Side chains at the interface of a minibinder and holo-[acyl-carrier-protein] synthase

An isoleucine on a loop of the target, holo-[acyl-carrier-protein] synthase, offers a nonpolar knob at this binding site. Nearby helices add a patch of aromatic side chains bordered by arginines. The binder, a 64-residue miniprotein, meets this surface with two helices and the loop between them.

Target sequence: MILGIGTDLIEIARIARSVERYGESFLHRVYTEEEIAYCQRKKKNAAESFAARFAAKEAGAKALGTGISRGVALTEFAVTREPSGRPVLQFHGRAAEIAKAMGIARVSLSLTHTKEMAMAVVIVEGE

Starting binder sequence: SALRERRRRQARADLVDEFWNDFFDDFEKSDLSFDELMSKLYAEIDAKVDAIMAAIDASGGDDQ

Predicted structure:
């Protein structure tokens, strides 16, 4: 049973300029240490990787219905990878508590991008 | 009331895209630090939610 769905679309250049302008302040507010390390290892493709993860976090927040809140940080929506390389979305902290209260048993994430845009879709399902 | 709190959460959720659009639009024009800009935008969202809730309270009175 689908309990929520979220989508987000973001310009890669907006993320790149935010990283250029604010550096570590923006990165640590939005991304986990592991996400930063992974995206930075992509070198010239770092901005695409950061933008895709930003879109995933926003799509995840929309799927949970958390909205913009000082109590639920974007770092609580963490993109990791399976051994196959497939991206997966994990909830931590307050976001994890909300997901558990909703009865979420499965989280599906899909990422895509063009040269200019990154997009994510998140579906959360109960049993 | 539980209904009023549900409406507040929905109003805040509806503003997610506006928040980030404002962030990305404003940082090119602003001298504020990242933390200052985030605090400003959170305060603006809180004020918008409060205004929405006040309008609901005033007009929702038609059934009370």
């Amino acid at each position: 049973m689908i309990l929520g769905i979220g989508t987000d679309l973001i310009e890669i250049a907006r993320i790149a300029r935010s990283v250029e302008r604010y550096g570590e302040s923006f990165l640590h507010r939005v991304y986990t240490e592991e996400e930063i390390a992974y995206c930075q290892r992509k070198k010239k493709n770092a901005a695409e990787s950061f933008a895709a993860r930003f879109a995933a976090k926003e799509a995840g927040a929309k799927a949970l219905g958390t909205g913009i809140s000082r109590g639920v940080a974007l770092t609580e929506f963490a993109v990791t990878r399976e051994p196959s390389g497939r991206p997966v979305l994990q909830f931590h902290g307050r976001a994890a508590e909300i997901a558990k209260a909703m009865g979420i048993a499965r989280v599906s994430l899909s990422l895509t991008h063009t040269k200019e845009m990154a997009m994510a879709v998140v579906i959360v399902e109960g049993e | 009331s539980a209904l009023r709190e549900r409406r507040r959460r929905q109003a805040r959720a509806d503003l997610v895209d506006e928040f980030w659009n404002d962030f990305f639009d404003d940082f090119e024009k602003s001298d504020l630090s990242f933390d200052e800009l985030m605090s400003k935008l959170y305060a603006e969202i809180d004020a918008k939610v409060d205004a929405i809730m006040a309008a609901i309270d005033a007009s929702g009175g038609d059934d009370q």

All structures and outcomes here are computed rather than measured, with each effect judged by comparing predicted interfaces.

Round 1. The binder takes W to V at position 20, in its first helix, and F to W at position 34, in its second. Per the model, the pair probably lowers affinity for the target by a wide margin. In the starting design, W20 lies against target F54, E58 and L74 and hydrogen bonds to E58, while F34 meets target Y22, S25, F26 and R29. The variant cannot be placed reliably. Valine lacks the area and the NH of an indole, and tryptophan may crowd position 34, but neither effect is isolated. The starting design stays.

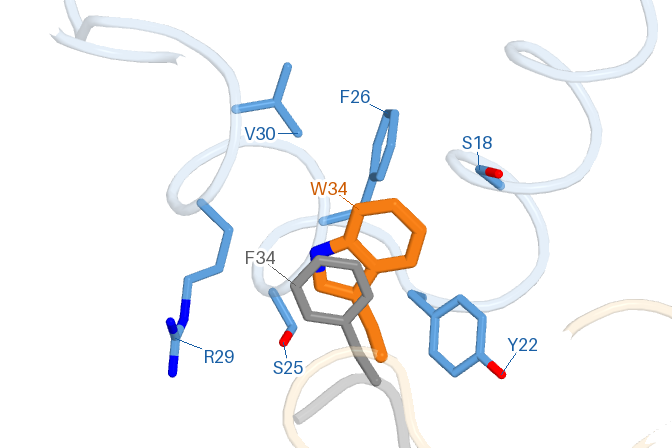
F to W at position 34, with the old side chain in gray, the new one in orange and target residues including Y22, F26 and R29 in blue. These views use one predicted model apiece and draw its polar contacts as dashes; some don't hold up in repeat predictions, and the text doesn't count them.

Round 2. The mutation is R to K at position 12, in the first helix. The predicted interaction keeps about the strength of the best design so far. Arginine hydrogen bonds to the backbone of target I68, whereas the shorter lysine only grazes T66, G67 and I68. That bond appears to contribute little, and the mutation is not kept.

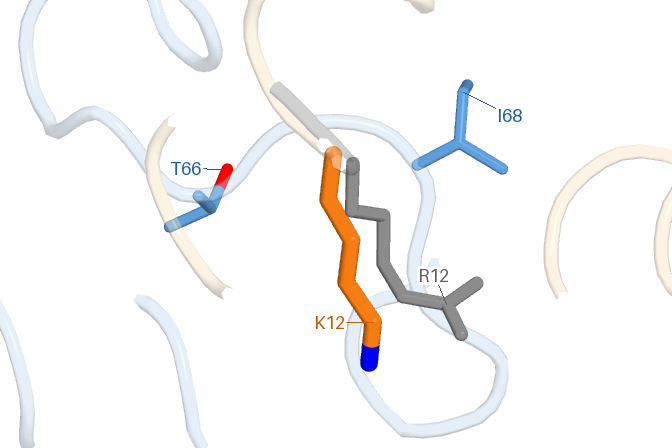
R to K at position 12, beside target T66 and I68.

Round 3. With F to V at position 27, late in the first helix, the binder's modelled hold on the target is stronger. Phenylalanine touches target R17, S18, R21 and Y22. Valine touches only R21 and Y22 and preserves the backbone hydrogen bond to R21. Elsewhere, binder L32 gains a backbone hydrogen bond to target Y22, binder L37 settles against the same tyrosine, and binder V16 reaches target K62. The smaller side chain may let its neighbours sit closer. V27 is carried forward.

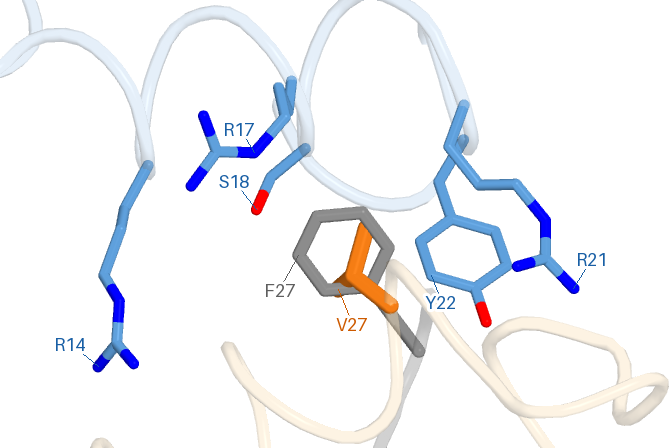
F to V at position 27, with target R17, S18, R21 and Y22.

Round 4. F to Q at position 24, in the first helix, seems to hurt predicted binding severely. The phenyl ring sits among target I10, R14, I15 and F54, and with glutamine the model finds no dependable arrangement of the complex. A polar amide probably pays to shed its water in this largely nonpolar pocket and gets little back. F24 stays.

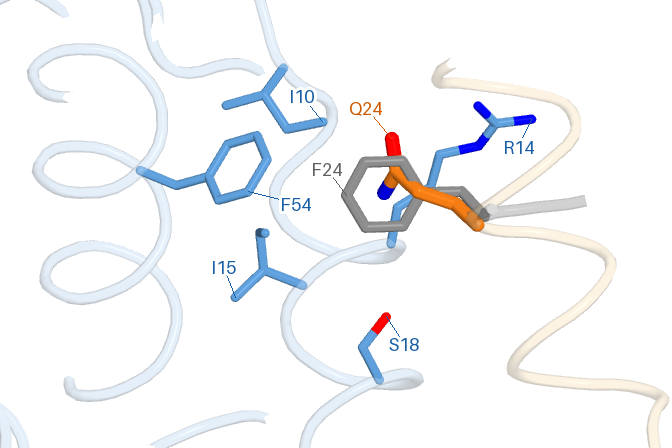
F to Q at position 24, laid onto the earlier design's pose among target I10, R14, I15 and F54.

Round 5. The first helix takes V to M at position 16 and D to G at position 26. Per the model, together they probably boost affinity. V16 touches target K62 and I68, and the longer methionine also reaches E58, A61 and G67. Position 26 only brushes the target before and after, although neighbouring V27 now meets target R17 and S18. The gain could come from added packing, removal of the aspartate or both, and both mutations are carried forward.

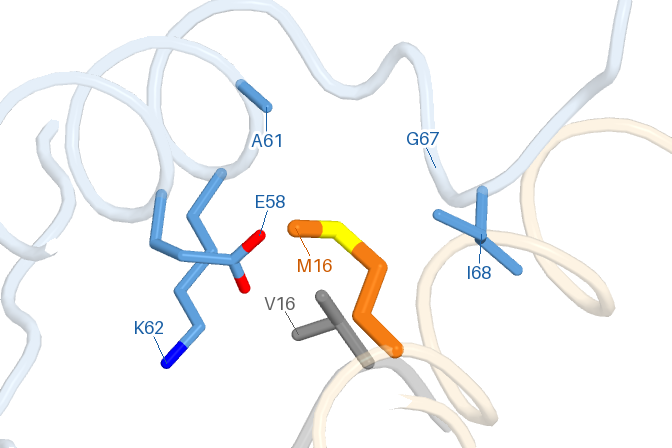
V to M at position 16, with target E58, A61, K62, G67 and I68.

Round 6. The mutation is F to M at position 24. The computed interaction loses much of its strength against the best design so far. No trustworthy placement remains to compare with the ring's contacts to target I10, R14, I15 and F54. Since methionine is nonpolar and fares poorly as glutamine does, the pocket probably needs the flat, rigid shape of a ring as well. F24 stays.

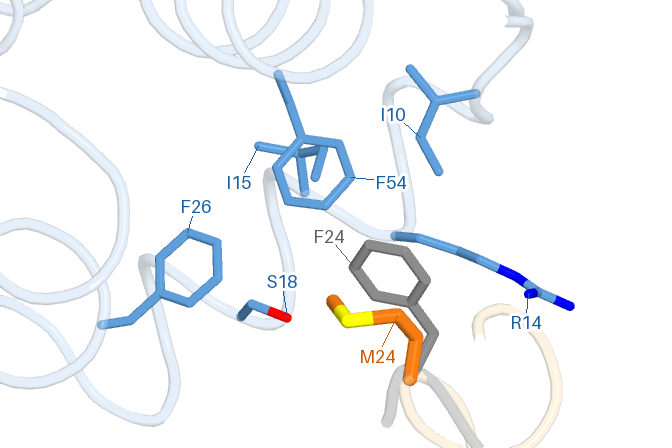
F to M at position 24, among target I10, I15, F26 and F54.

Round 7. With M to S at position 16, the binder's predicted hold is essentially unchanged. Serine gives up methionine's packing against target E58, A61, K62, G67 and I68 and instead hydrogen bonds to E58. Either the polar bond compensates or the packing matters little, which cautions against crediting methionine alone for round 5. M16 stays.

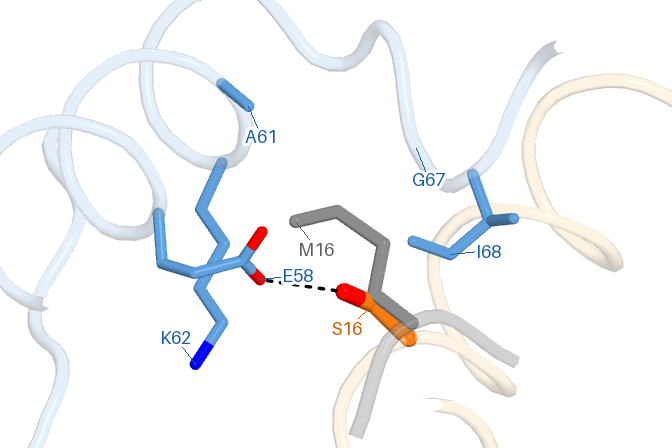
M to S at position 16, near target E58, K62 and I68.

Round 8. I to H at position 45, in the second helix, seems to help predicted binding greatly. Isoleucine makes no consistent contact, whereas the histidine ring rests on target I68. Along the same target loop, binder R9 meets G65, and binder R12 touches T66 and moves its hydrogen bond from the backbone of I68 to that of G65. Binder W20 loses a contact with target I68, and binder Y42 loses its hydrogen bond to target R29. A better fit around the loop plausibly outweighs these losses. H45 is carried forward.

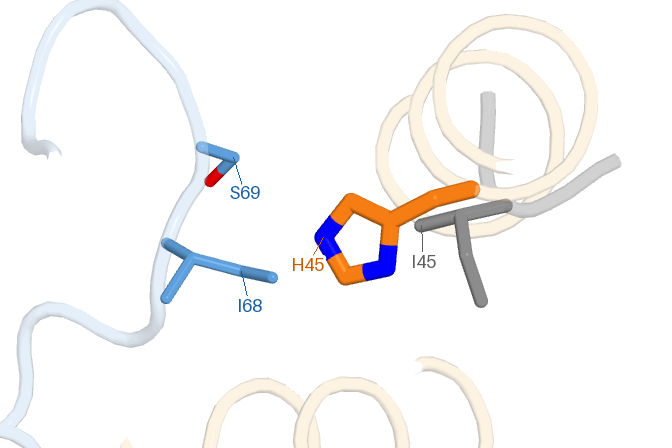
I to H at position 45, beside target I68 and S69.

Round 9. Per the model, F to A at position 23, in the first helix, probably lowers affinity. Phenylalanine lies against the aromatic rings of target Y22 and F26, which a methyl group cannot steadily reach. The binder also loses its links from R12, V27 and L32 to target G65, R17 and R21, respectively. New contacts from binder H45 and D46 to target S69 and R70 apparently do not compensate. F23 stays.

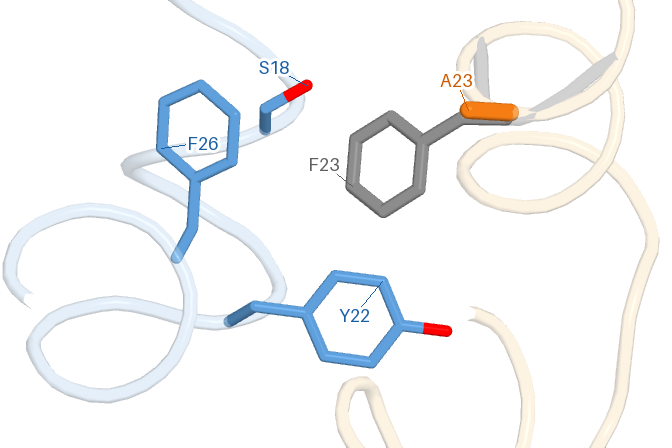
F to A at position 23, with target S18, Y22 and F26.

Round 10. The binder takes L to R at position 32, in its loop, and Y to L at position 42, in its second helix. The modelled interaction loses a great deal of strength against the best design so far. Beforehand, L32 makes backbone hydrogen bonds with target R21 and Y22, and Y42 leans on target I68. Afterward, the binder's position is uncertain. Repulsion from target R21 or loss of the ring could be responsible, and neither mutation is kept.

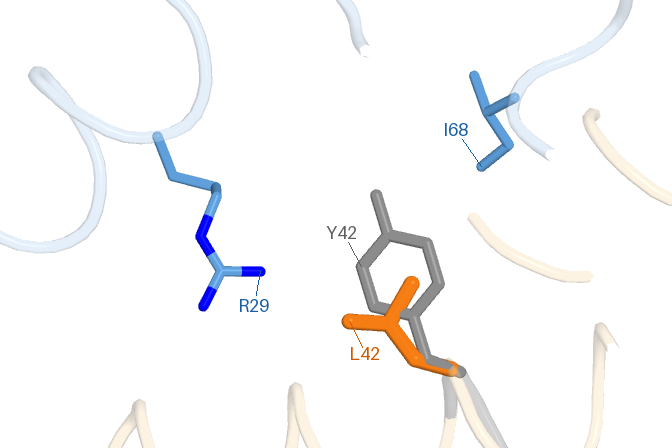
Y to L at position 42, laid onto the earlier design's pose beside target R29 and I68.

Round 11. With Y to F at position 42, the binder's computed hold is about the same. The ring still meets target I68 and now touches R29, while binder R9 gains a hydrogen bond to the backbone of target A63. The hydroxyl looks dispensable, consistent with the loss of its bond in round 8. Y42 stays.

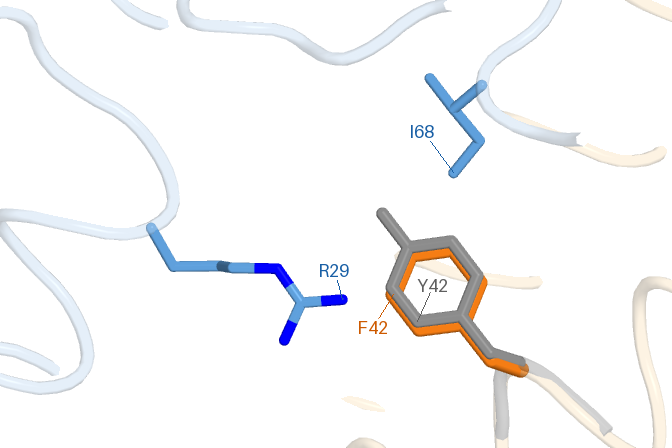
Y to F at position 42, with target R29 and I68.

Round 12. E to Y at position 28, late in the first helix, seems not to matter for predicted binding. Glutamate lies along target R17 and forms a salt bridge with it, and tyrosine retains only the packing. A ring against arginine may be a fair exchange, or water may already weaken the charge pair. E28 stays.

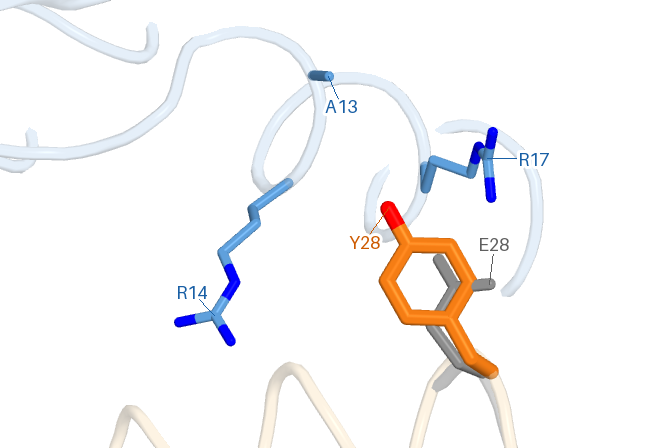
E to Y at position 28, near target R14 and R17.

Round 13. Per the model, F to A at position 34 probably does not alter affinity. Alanine still touches target Y22 and S25 but no longer reaches F26 or R29. Binder L37 leaves target Y22, and binder W20 picks up target V30. The contacts do not readily explain why this ring is expendable when the one at position 23 is not. F34 stays.

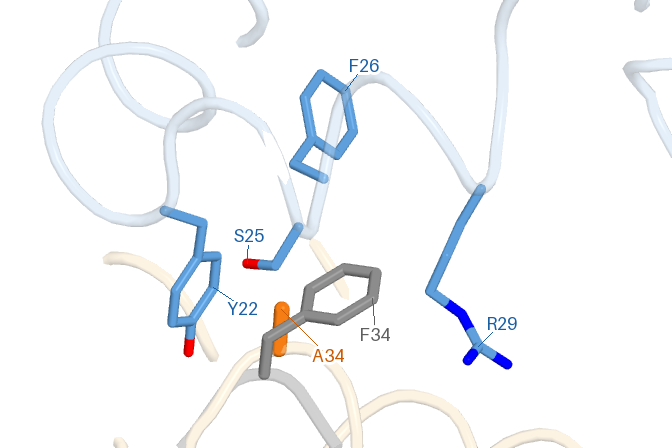
F to A at position 34, among target Y22, S25, F26 and R29.

Round 14. The mutation is F to L at position 34. The predicted interaction keeps the strength of the best design so far. Leucine preserves the packing against target Y22, S25 and F26 and drops only R29. As with alanine, an aromatic ring appears unnecessary here. The mutation is not kept.

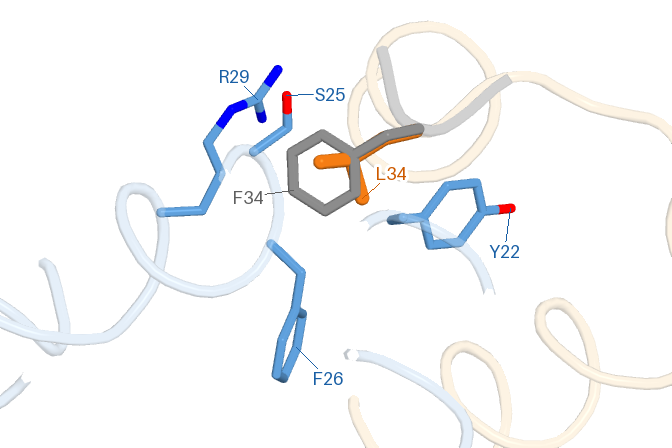
F to L at position 34, with target Y22, S25, F26 and R29.

Round 15. With D to H at position 17 and W to L at position 20, both in the first helix, the binder's modelled hold is weaker. D17 forms a salt bridge with target K62 while lying near the like charges of target D8 and E58. Histidine merely skims E58. Leucine retains tryptophan's packing against target F54 and E58 but loses L74 and the hydrogen bond to E58. Binder D25 also loses its salt bridge to target R14, though binder H45 gains a hydrogen bond to the backbone of target I68. Together with round 1, this suggests that the indole matters, but W20 is never changed alone. Neither mutation is kept.

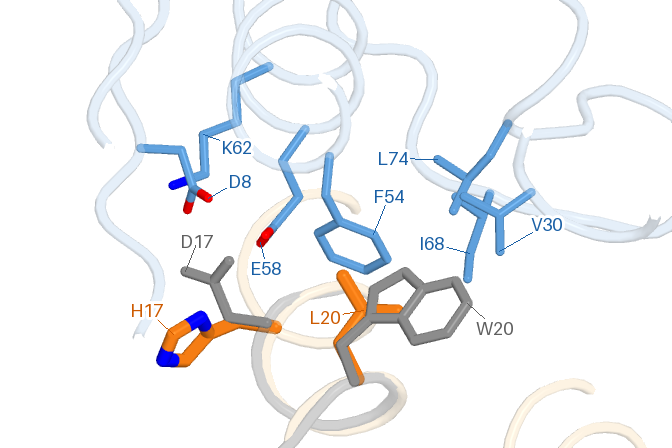
W to L at position 20 and D to H at position 17, with target D8, F54, E58, K62 and L74.

Round 16. Combining E to Y at position 28 with Y to W at position 42 seems to make no real difference to predicted binding. Y28 again touches target R17 without the salt bridge, and W42 takes over tyrosine's contact with target I68. Each new ring appears to do much the same job as its predecessor. Neither is kept.

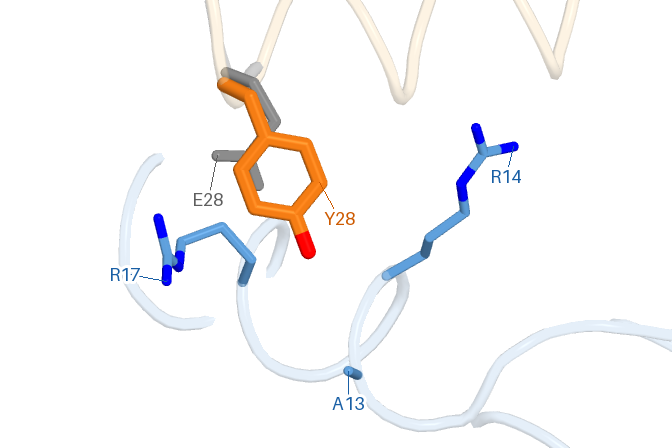
E to Y at position 28, beside target A13, R14 and R17.

Round 17. Per the model, Y to W at position 42 on its own probably leaves affinity unchanged. Both rings rest on target I68, and the larger one finds no additional partner. Read with round 12, this argues against opposing effects cancelling in round 16. Y42 stays.

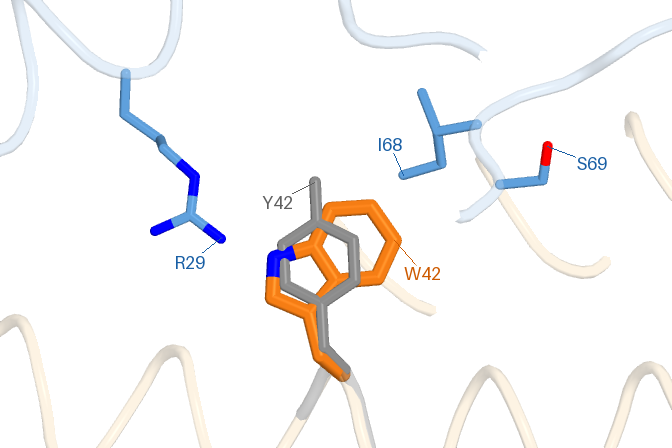
Y to W at position 42, near target R29, I68 and S69.

Round 18. The mutation is M to Q at position 16. The computed interaction holds level with the best design so far. Glutamine keeps the packing against target E58, K62 and I68, loses A61 and G67, and hydrogen bonds to both the side chain and the backbone of E58. As with serine, polar bonding may stand in for nonpolar contact. M16 stays.

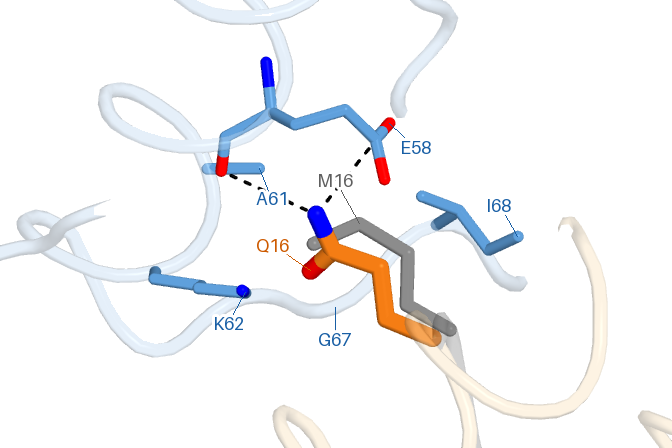
M to Q at position 16, among target E58, A61, K62, G67 and I68.

The best design overall is the one from round 8, which is predicted to bind far better than the start. It carries V to M at position 16, D to G at position 26, F to V at position 27 and I to H at position 45.

Final binder sequence: SALRERRRRQARADLMDEFWNDFFDGVEKSDLSFDELMSKLYAEHDAKVDAIMAAIDASGGDDQ

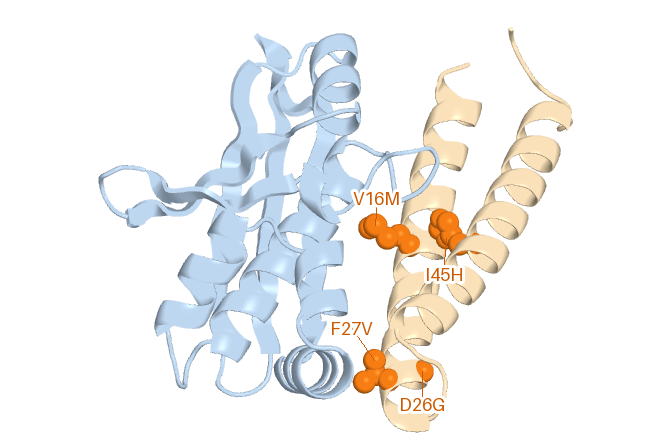
The whole final complex, with the target in pale blue, the binder in pale orange and the side chains that differ from the start as orange spheres.

The predictions favor an aromatic core on the binder's first helix: F24 in the pocket formed by target I10, R14, I15 and F54, and F23 against target Y22 and F26. Binder W20, beside target F54 and E58, probably belongs to this core, although the evidence comes only from paired mutations. Around the core, they favor histidine at position 45 against target I68, and compact valine over phenylalanine at position 27, next to target R21 and Y22. Binder M16 and G26 are favored as a pair.

Other binder positions allow more freedom. Predicted binding is similar with M, S or Q at 16, R or K at 12, E or Y at 28, F, L or A at 34, and Y, F or W at 42. The changes to avoid are a flexible chain in place of the ring at 24, whether polar or nonpolar, and truncation at 23. With less certainty about the individual cause, the predictions also argue against smaller aliphatic residues at 20 and against arginine at 32 combined with leucine at 42.